# A nanobody against a Marinifilaceae DUF4783 protein

The starting design is a 125-residue nanobody that sits across the strands and neighbouring loops of its target, a DUF4783 domain-containing protein from Marinifilaceae.

Target sequence: MYFSHSICVKVYDIKLKIIHMRFIKYIFAGMFFLLVCSSSAISQNQDDLPRELITAFKQGNSISLSNFFGERIQLTIQDKEAIYSKSQATQIMAKFFREFPPTGFSKKHVGGKPDARYVIGSLTTTKGSFRVNLYLKNDTGKFVVHQLRIEKN

Starting nanobody: EVQLVESGGRLVRTGGSLRLSCAASGYINRFSVLGWFRQAPGKEREVVAAIKLNTGITWYADSVKGRFTISRDNAKNTVYLQMNSLKPEDTAVYYCARLMVFNGDDGVHFPADYWGQGTQVTVSS

Computed backbone of the complex, before any changes:
């Protein structure tokens, strides 16, 4: 069965289809590779959160924590709340960890949809414990913390 | 701890009005977000409306826009849901909750970490 067009349109259409097939193949291969990488990162079986995020809280490492910040993040800490830049949020978290040196961090609850996760955690420090709420979104294959709340227990 | 106590649910006829109250106590501060959820029989719980206590910024589900109004009285630590033009599909248990996330533009998820016991609203034909 002939699915092509007239000779002139057919030649041009065939070239476009060949180009589309090449690009579609590369796009699907790239998308498949990204999906496989994203699925592997998402499907780590021990918890739904990146281990680096948990470790950053446990160690009080604001630089490591900042790897999960986007350009803007809402922080609610010690009766202050605003939307901050990544750099500002990093400095605020560094100050918080200096005042309240962490001794441990544990998850209490993790939930939400695959592309938008929320976390309730307990941060223990030398000066008391805190409830930590995190809201993460999967922005193009990477989880980013959009909101971070710390309130005293 | 946060405690949330709903009241005001009752039977009303289609086209009627009803106001629900949610008295909040415990750790509720000006940055808190309170909302109303509902669960009809055999359905998943869904968010209805939310309000940020310090700014008064509100959010409404499309199914209730123009009919329901959420409001606050910070002096009483109380949030209200005024429900007008009620329909049989508004029949549900209504829950007050404290939301973990509030993003007026996101609109995707409204996870909550504290819940009230619920109050029944029944809208008859």
């Amino acid at each position: 069965m002939y699915f092509s067009h007239s000779i002139c349109v057919k030649v041009y259409d065939i070239k476009l289809k060949i180009i589309h097939m090449r690009f579609i193949k590369y796009i699907f291969a790239g998308m498949f590779f990204l999906l496989v990488c994203s699925s592997s990162a998402i499907s780590q079986n021990q918890d739904d959160l990146p281990r680096e995020l948990i470790t950053a809280f446990k160690q009080g490492n604001s630089i490591s924590l900042s790897n999960f910040f986007g350009e803007r993040i809402q922080l609610t800490i010690q009766d202050k709340e605003a939307i901050y830049s990544k750099s500002q949020a990093t400095q605020i978290m560094a100050k918080f960890f200096r005042e309240f040196p962490p001794t441990g961090f544990s998850k209490k609850h993790v939930g939400g949809k695959p592309d938008a996760r929320y976390v309730i955690g307990s941060l223990t420090t030398t000066k008391g414990s805190f409830r930590v709420n995190l809201y993460l979104k999967n922005d193009t294959g990477k989880f980013v913390v959009h909101q971070l709340r710390i309130e005293k227990n | 701890e946060v405690q949330l106590v709903e009241s005001g649910g009752r039977l009303v006829r289609t086209g009627g009005s009803l106001r629900l109250s949610c008295a909040a106590s415990g750790y509720i501060n000006r940055f808190s977000v309170l909302g109303w959820f509902r669960q009809a029989p055999g359905k998943e719980r869904e968010v209805v409306a939310a309000i940020k206590l310090n700014t008064g910024i509100t959010w409404y589900a499309d199914s209730v826009k123009g009919r329901f109004t959420i409001s606050r009285d910070n002096a009483k630590n109380t949030v209200y849901l005024q429900m007008n033009s009620l329909k049989p599909e508004d029949t549900a248990v209504y829950y007050c909750a404290r939301l973990m996330v509030f993003n007026g533009d996101d609109g995707v998820h409204f996870p909550a970490d504290y819940w009230g016991q619920g109050t029944q609203v029944t809208v008859s034909s």

Numbering runs sequentially along each chain, not by an antibody scheme. All structures and binding effects here are predicted, not measured.

In CDR1, F31 lies against target T76, D79, K80 and E81, while K52 of CDR2 forms a salt bridge with that same E81. CDR3 lays M100, V101 and P111 over the area around target Y118 and Y135. Binder R98 pairs with target E151, and binder D113 with target R131.

## F102Y/G104D/P111A

Would F102Y/G104D/P111A hurt how this binder sticks to the target?

No, it is predicted to help. In CDR3, F102 only grazes target Q147, whereas Y102 rests against target Y118 and Y135. D104 adds a salt bridge to target K113, and A111 keeps proline's contact with target Y118. The pose shifts, and aromatic packing and charge pairing may both contribute. This candidate becomes the parent sequence, on which further substitutions are made.

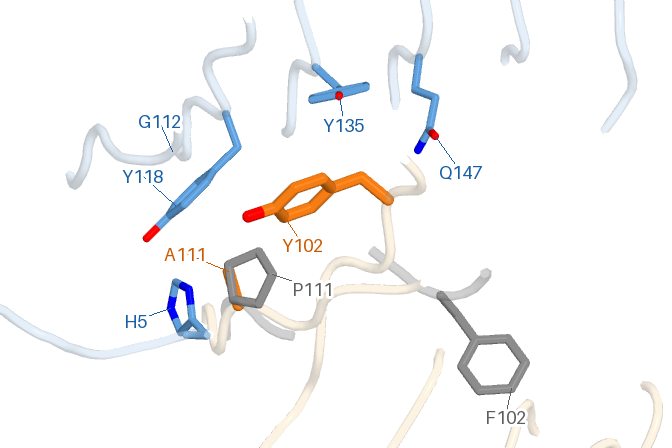
F102Y and P111A near target Y118, Y135 and Q147, with the old binder overlaid on the new pose, old side chains gray, new ones orange and target residues blue. In every panel, a dashed line is a polar contact in that particular model; the text goes by what most predictions agree on, which may be fewer bonds.

## Y102F/D104S/G107Y

I'm deciding whether to order Y102F/D104S/G107Y. Does it bind better or worse than the parent sequence?

Worse; predicted binding drops. F102 keeps both aromatic partners, but neutral S104 gives up the salt bridge to target K113. Y107 now leans on that lysine, perhaps a poor replacement for an opposite charge. The parent sequence stays.

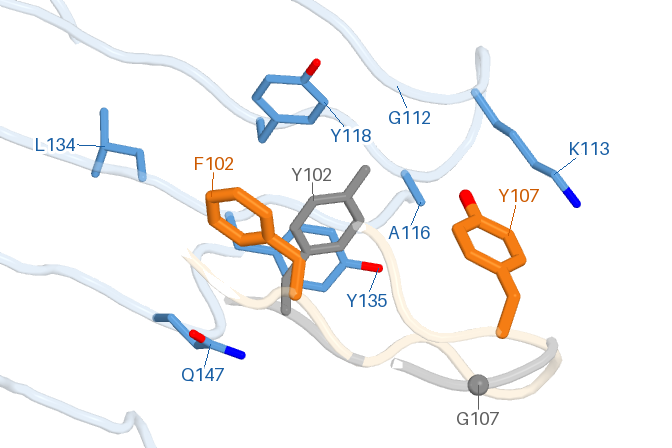
Y102F and G107Y near target K113, Y118 and Y135.

## N29Y/G107W

Say we engineer N29Y/G107W into the binder. Gain, loss, or no real change?

A predicted loss. N29 in CDR1 hydrogen-bonds to the backbone of target Q78 and touches target E151. Neither new ring finds a lasting partner, and the nanobody sits differently, so the added bulk seems to buy nothing. Neither substitution is kept.

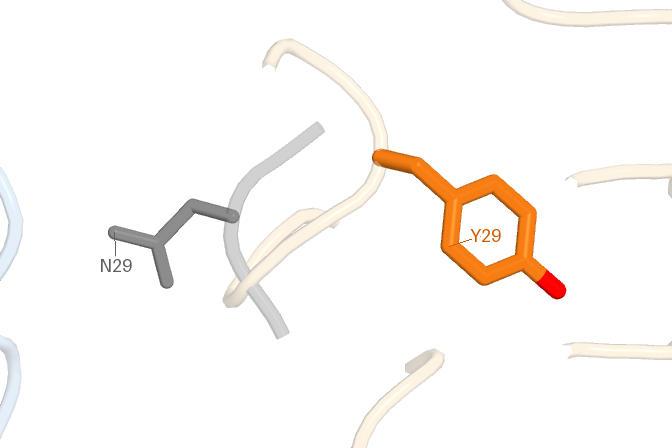
N29Y, with the old binder overlaid on the new pose and no target residue close enough to draw.

## Y102H/A111L

Could you tell me whether Y102H/A111L tends to improve or spoil binding?

It is expected to spoil it. H102 hydrogen-bonds to target Y135 but leaves target Y118, while the larger L111 reaches both rings. The pose is different, suggesting that this pair fits the original arrangement poorly. The parent sequence stands.

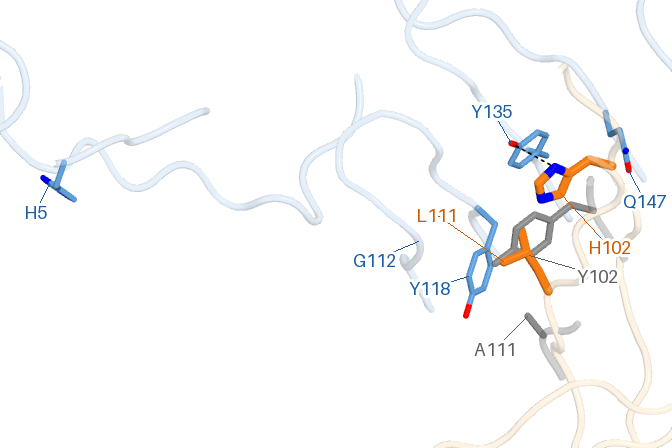
Y102H and A111L near target Y118, Y135 and Q147.

## W59Y/R98Y

Would W59Y/R98Y weaken the binder's hold?

No, the prediction shows no real effect. Position 59 in CDR2 has no consistent partner either way. Y98 trades arginine's salt bridge to target E151 for a hydrogen bond and removes a positive charge beside target R131. Binder D113, however, loses hydrogen bonds to target R131 and N133. The changes may cancel, and the candidate is set aside.

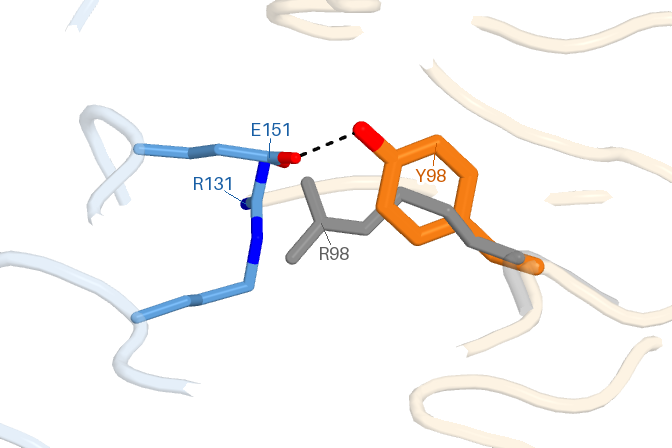
R98Y beside target R131 and E151.

## N29K/M100Y/A112W

If I order N29K/M100Y/A112W, should I expect better or worse binding?

Far worse, by prediction. No reliable pose emerges, so only the old contacts offer clues. M100 nestles among target Y118, N133, L134 and Y135, and A112 skims target I120; large, rigid rings may not fit there. K29 also replaces the asparagine bonded to target Q78. None is carried forward.

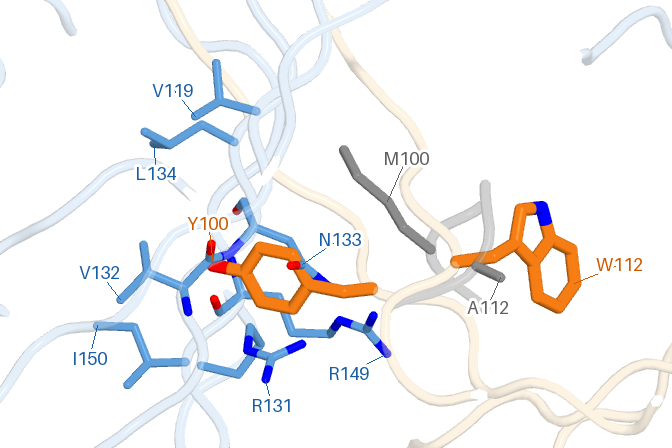
M100Y and A112W placed on the earlier pose, near target R131, N133, L134 and R149.

## R98Y/N103S

Suppose we build in R98Y/N103S. Does binding gain, lose or hold level?

It gains, in the model. Y98 hydrogen-bonds to target R131 and E151 and lies against the arginine, plausibly replacing repulsion with a useful contact. S103 keeps the backbone hydrogen bond to target Y135. As the pose shifts, binder D113 gains a salt bridge to target K108. That bridge and the Y98 contacts with target R131 do not appear with W59Y/R98Y, which may explain the different outcomes. This is the new parent sequence.

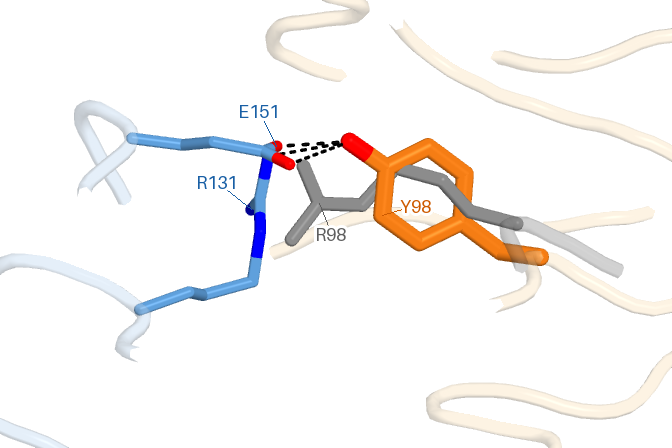
R98Y with target R131 and E151.

## Y27D/S32W

I'd like to know whether Y27D/S32W improves or spoils binding.

It is predicted to spoil it badly. D27 loses the tyrosine's contact with target K152 and its backbone hydrogen bond to target R131. W32 engages target E151 more than serine does, but in a different pose, hinting that CDR1 lacks room for it. Both are dropped.

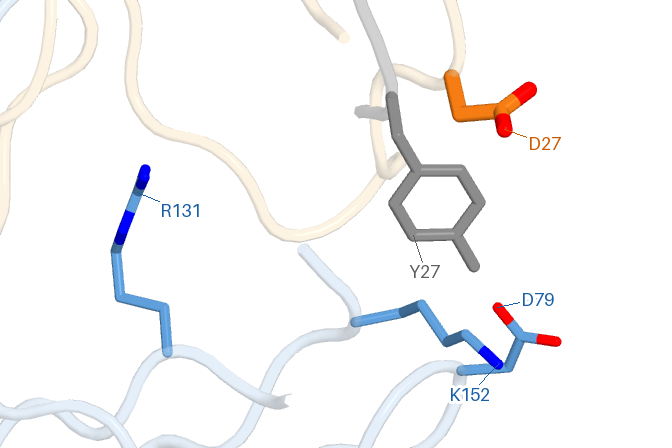
Y27D with target D79, R131 and K152.

## N29S/S103E

Would N29S/S103E hurt binding?

No, it is expected to help. S29 still touches target E151, and E103 preserves the backbone bond to target Y135, so their own contacts do not explain the gain. It may be indirect, since binder R30 acquires a salt bridge to target D79. Both substitutions join the parent sequence.

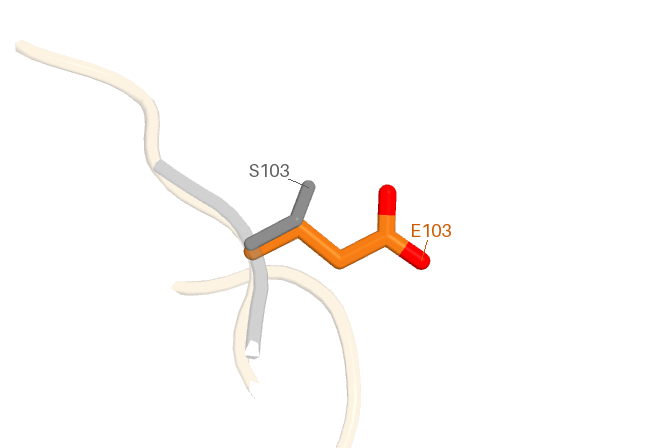
S103E, with no target residue near enough to show.

## F31N/Y102F/A111F

I'm considering F31N/Y102F/A111F. Is it better or worse than the parent sequence?

Much worse; predicted binding falls sharply, and the nanobody cannot be placed with confidence. F31N removes the ring that covers target T76, D79, K80 and E81. F111 may crowd target Y118, while position 102 loses its hydroxyl. Their shares of the damage cannot be separated, and none is kept.

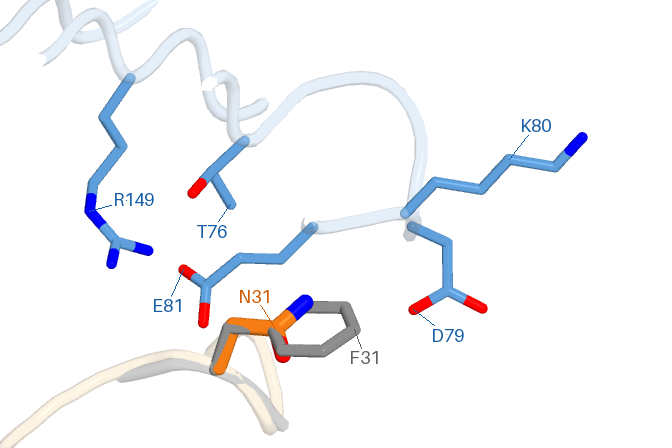
F31N placed on the earlier pose, among target T76, D79, K80, E81 and R149.

## Y27E/R30Y/Y114F

Say we introduce Y27E/R30Y/Y114F. Gain, loss, or neither?

No real change is predicted. E27 only brushes target K152, Y30 loses the arginine's bonds to target D79, and F114 stays against target R131 without the hydrogen bond to target N153. Binder D113 gains a hydrogen bond to target N133, but the contacts do not readily explain such tolerance. The parent sequence is retained.

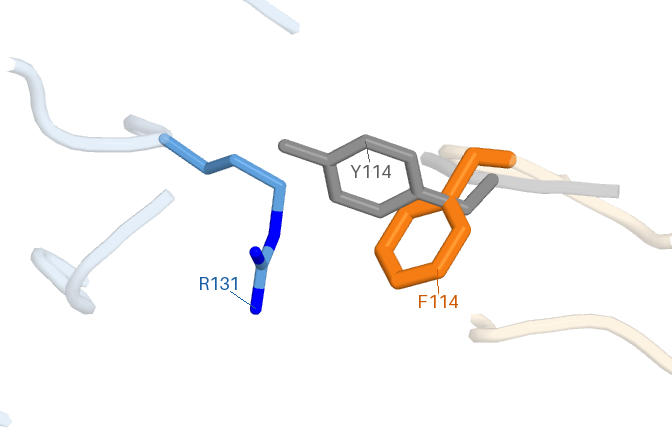
Y114F beside target R131, with the old binder overlaid on the new pose.

## Y102F/E103I/A112V

Can you say whether Y102F/E103I/A112V improves or spoils binding?

It spoils predicted binding severely. F102 loses target Y118, I103 loses the backbone bond to target Y135, and V112 meets target D13. Binder D104 also parts from target K113. Branching next to the backbone at 103 or 112 may reshape CDR3. The candidate is discarded.

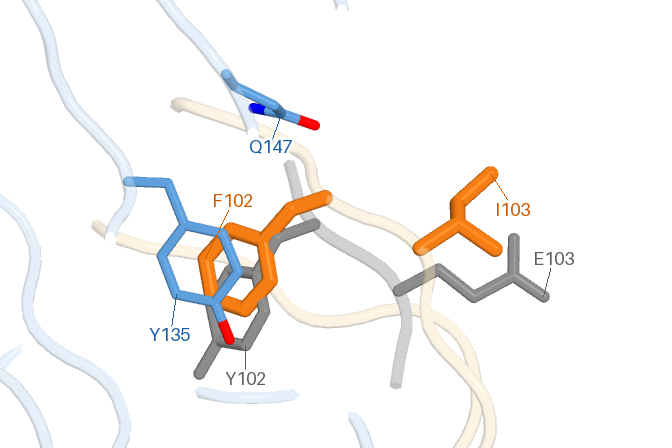
Y102F and E103I near target Y135 and Q147, with the old binder overlaid on the new pose.

## Y98K/D113W

Would Y98K/D113W harm the interaction?

Yes, it is predicted to hurt a great deal. K98 forms a salt bridge to target E151 but gives up tyrosine's contacts with target R131. W113 spreads over target I120, R131 and N133, abandoning aspartate's bonds to target K108. Broader packing apparently cannot repay these losses, and the parent sequence stays.

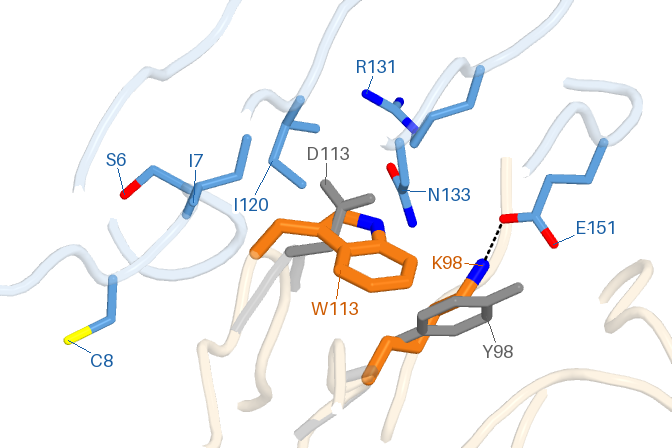
Y98K and D113W near target I120, R131, N133 and E151, with the old binder overlaid on the new pose.

## Y27W/E103I

Before I order Y27W/E103I, does it bind better or worse?

Far worse, as computed. W27 keeps target K152 and reaches target Q78 and E151, yet I103 again lacks the backbone bond to target Y135, and binder D113 loses its salt bridge to target K108. Asparagine, serine and glutamate at 103 all support that backbone bond, so isoleucine is a suspect, though it is not tested alone. Neither substitution is adopted.

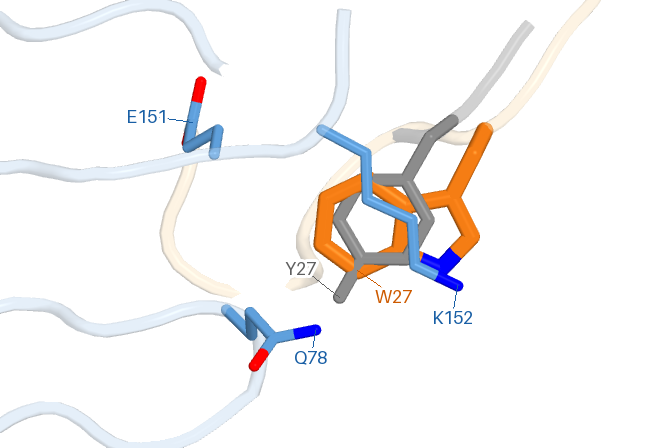
Y27W near target Q78, E151 and K152, with the old binder overlaid on the new pose.

## S32A

Say we make S32A alone. Gain, loss, or no real change?

A predicted gain. Serine lightly touches target R149 and E151, and alanine only the former, so no new contact accounts for it. Possibly a hydroxyl without a steady partner is costly to bury here. A32 enters the parent sequence.

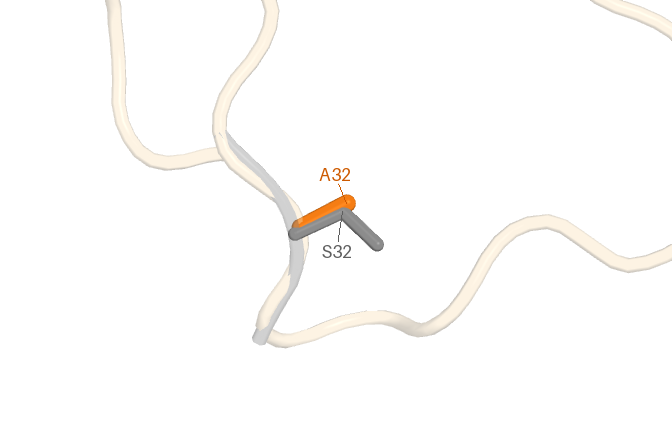
S32A, with the old binder overlaid on the new pose and no target residue close enough to draw.

## A32S/Y98R/V108T

Would you let me know whether A32S/Y98R/V108T improves or spoils binding?

It is expected to spoil it greatly. S32 hydrogen-bonds to target E151, and T108 just reaches target I14. R98 pairs with target E151 but brings positive charge back beside target R131, and binder D113 leaves target K108 as the pose shifts. The two reversions probably matter most. The parent sequence is unchanged.

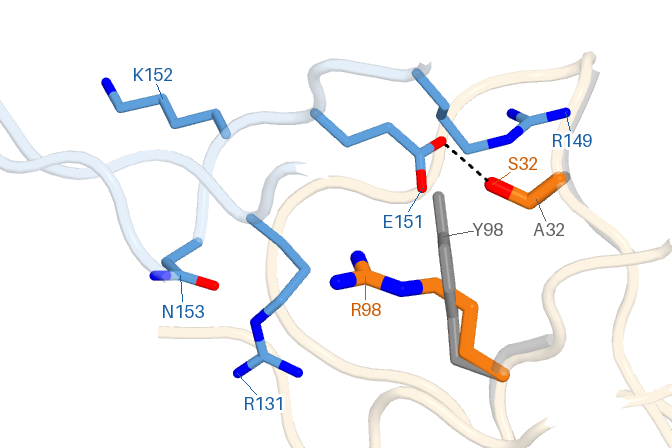
Y98R and A32S near target R131, R149 and E151, with the old binder overlaid on the new pose.

## Y98R

Would Y98R by itself hurt how the binder sticks?

Yes, it is predicted to hurt. Arginine regains the salt bridge to target E151, but sits by the like charge of target R131. Binder D113 again lets go of target K108, and binder S29 loses target E151. This isolates tyrosine's advantage in this background, probably because a neutral ring with a hydroxyl suits both charged neighbours. Y98 stays.

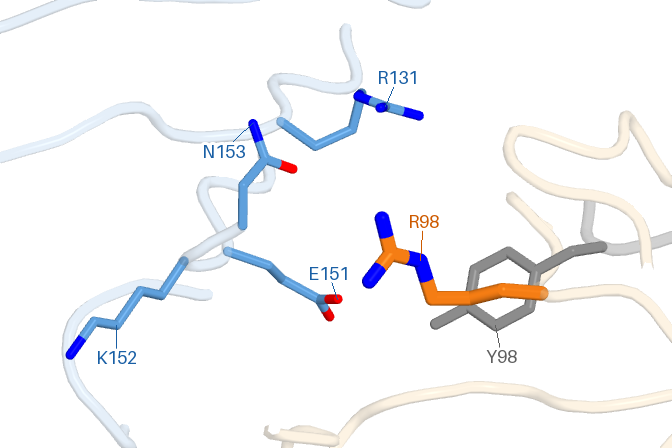
Y98R near target R131, E151, K152 and N153.

## What does this target want from a binder?

The best design carries N29S/S32A/R98Y/F102Y/N103E/G104D/P111A. It is predicted to bind far better than the starting nanobody, with a confidently modelled interface.

Final sequence: EVQLVESGGRLVRTGGSLRLSCAASGYISRFAVLGWFRQAPGKEREVVAAIKLNTGITWYADSVKGRFTISRDNAKNTVYLQMNSLKPEDTAVYYCAYLMVYEDDDGVHFAADYWGQGTQVTVSS

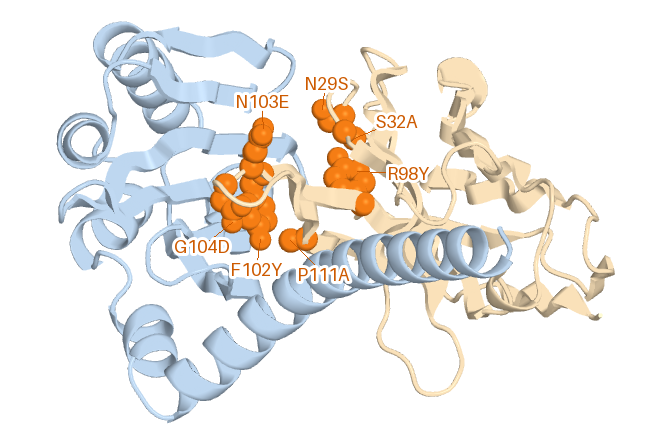
The final complex, with the target pale blue, the binder pale orange and side chains that differ from the start as orange spheres.

The predictions favor aromatic and nonpolar side chains on the target's strands. Binder F31 covers target T76 and D79 through E81, while binder M100, Y102 and a small A111 gather around target Y118 and Y135. They also favor matching charges around these patches: binder D104, D105 and D106 face target K113, binder D113 faces target K108, and binder K52 faces target E81. The bridge from binder R30 to target D79 appears more dispensable.

The clearest preferences, each isolated by a single substitution, are tyrosine over arginine at binder position 98, beside target R131 and E151, and alanine over serine at 32. Grouped substitutions give less certain guidance. They suggest keeping binder position 103 polar, with its backbone bonded to target Y135, and preserving F31 and the aspartates at 104 and 113. They argue against positive charge at 98, isoleucine at 103, and extra bulk at 29, 32, 100, 107 and 111 through 113, even where a larger side chain touches more of the target.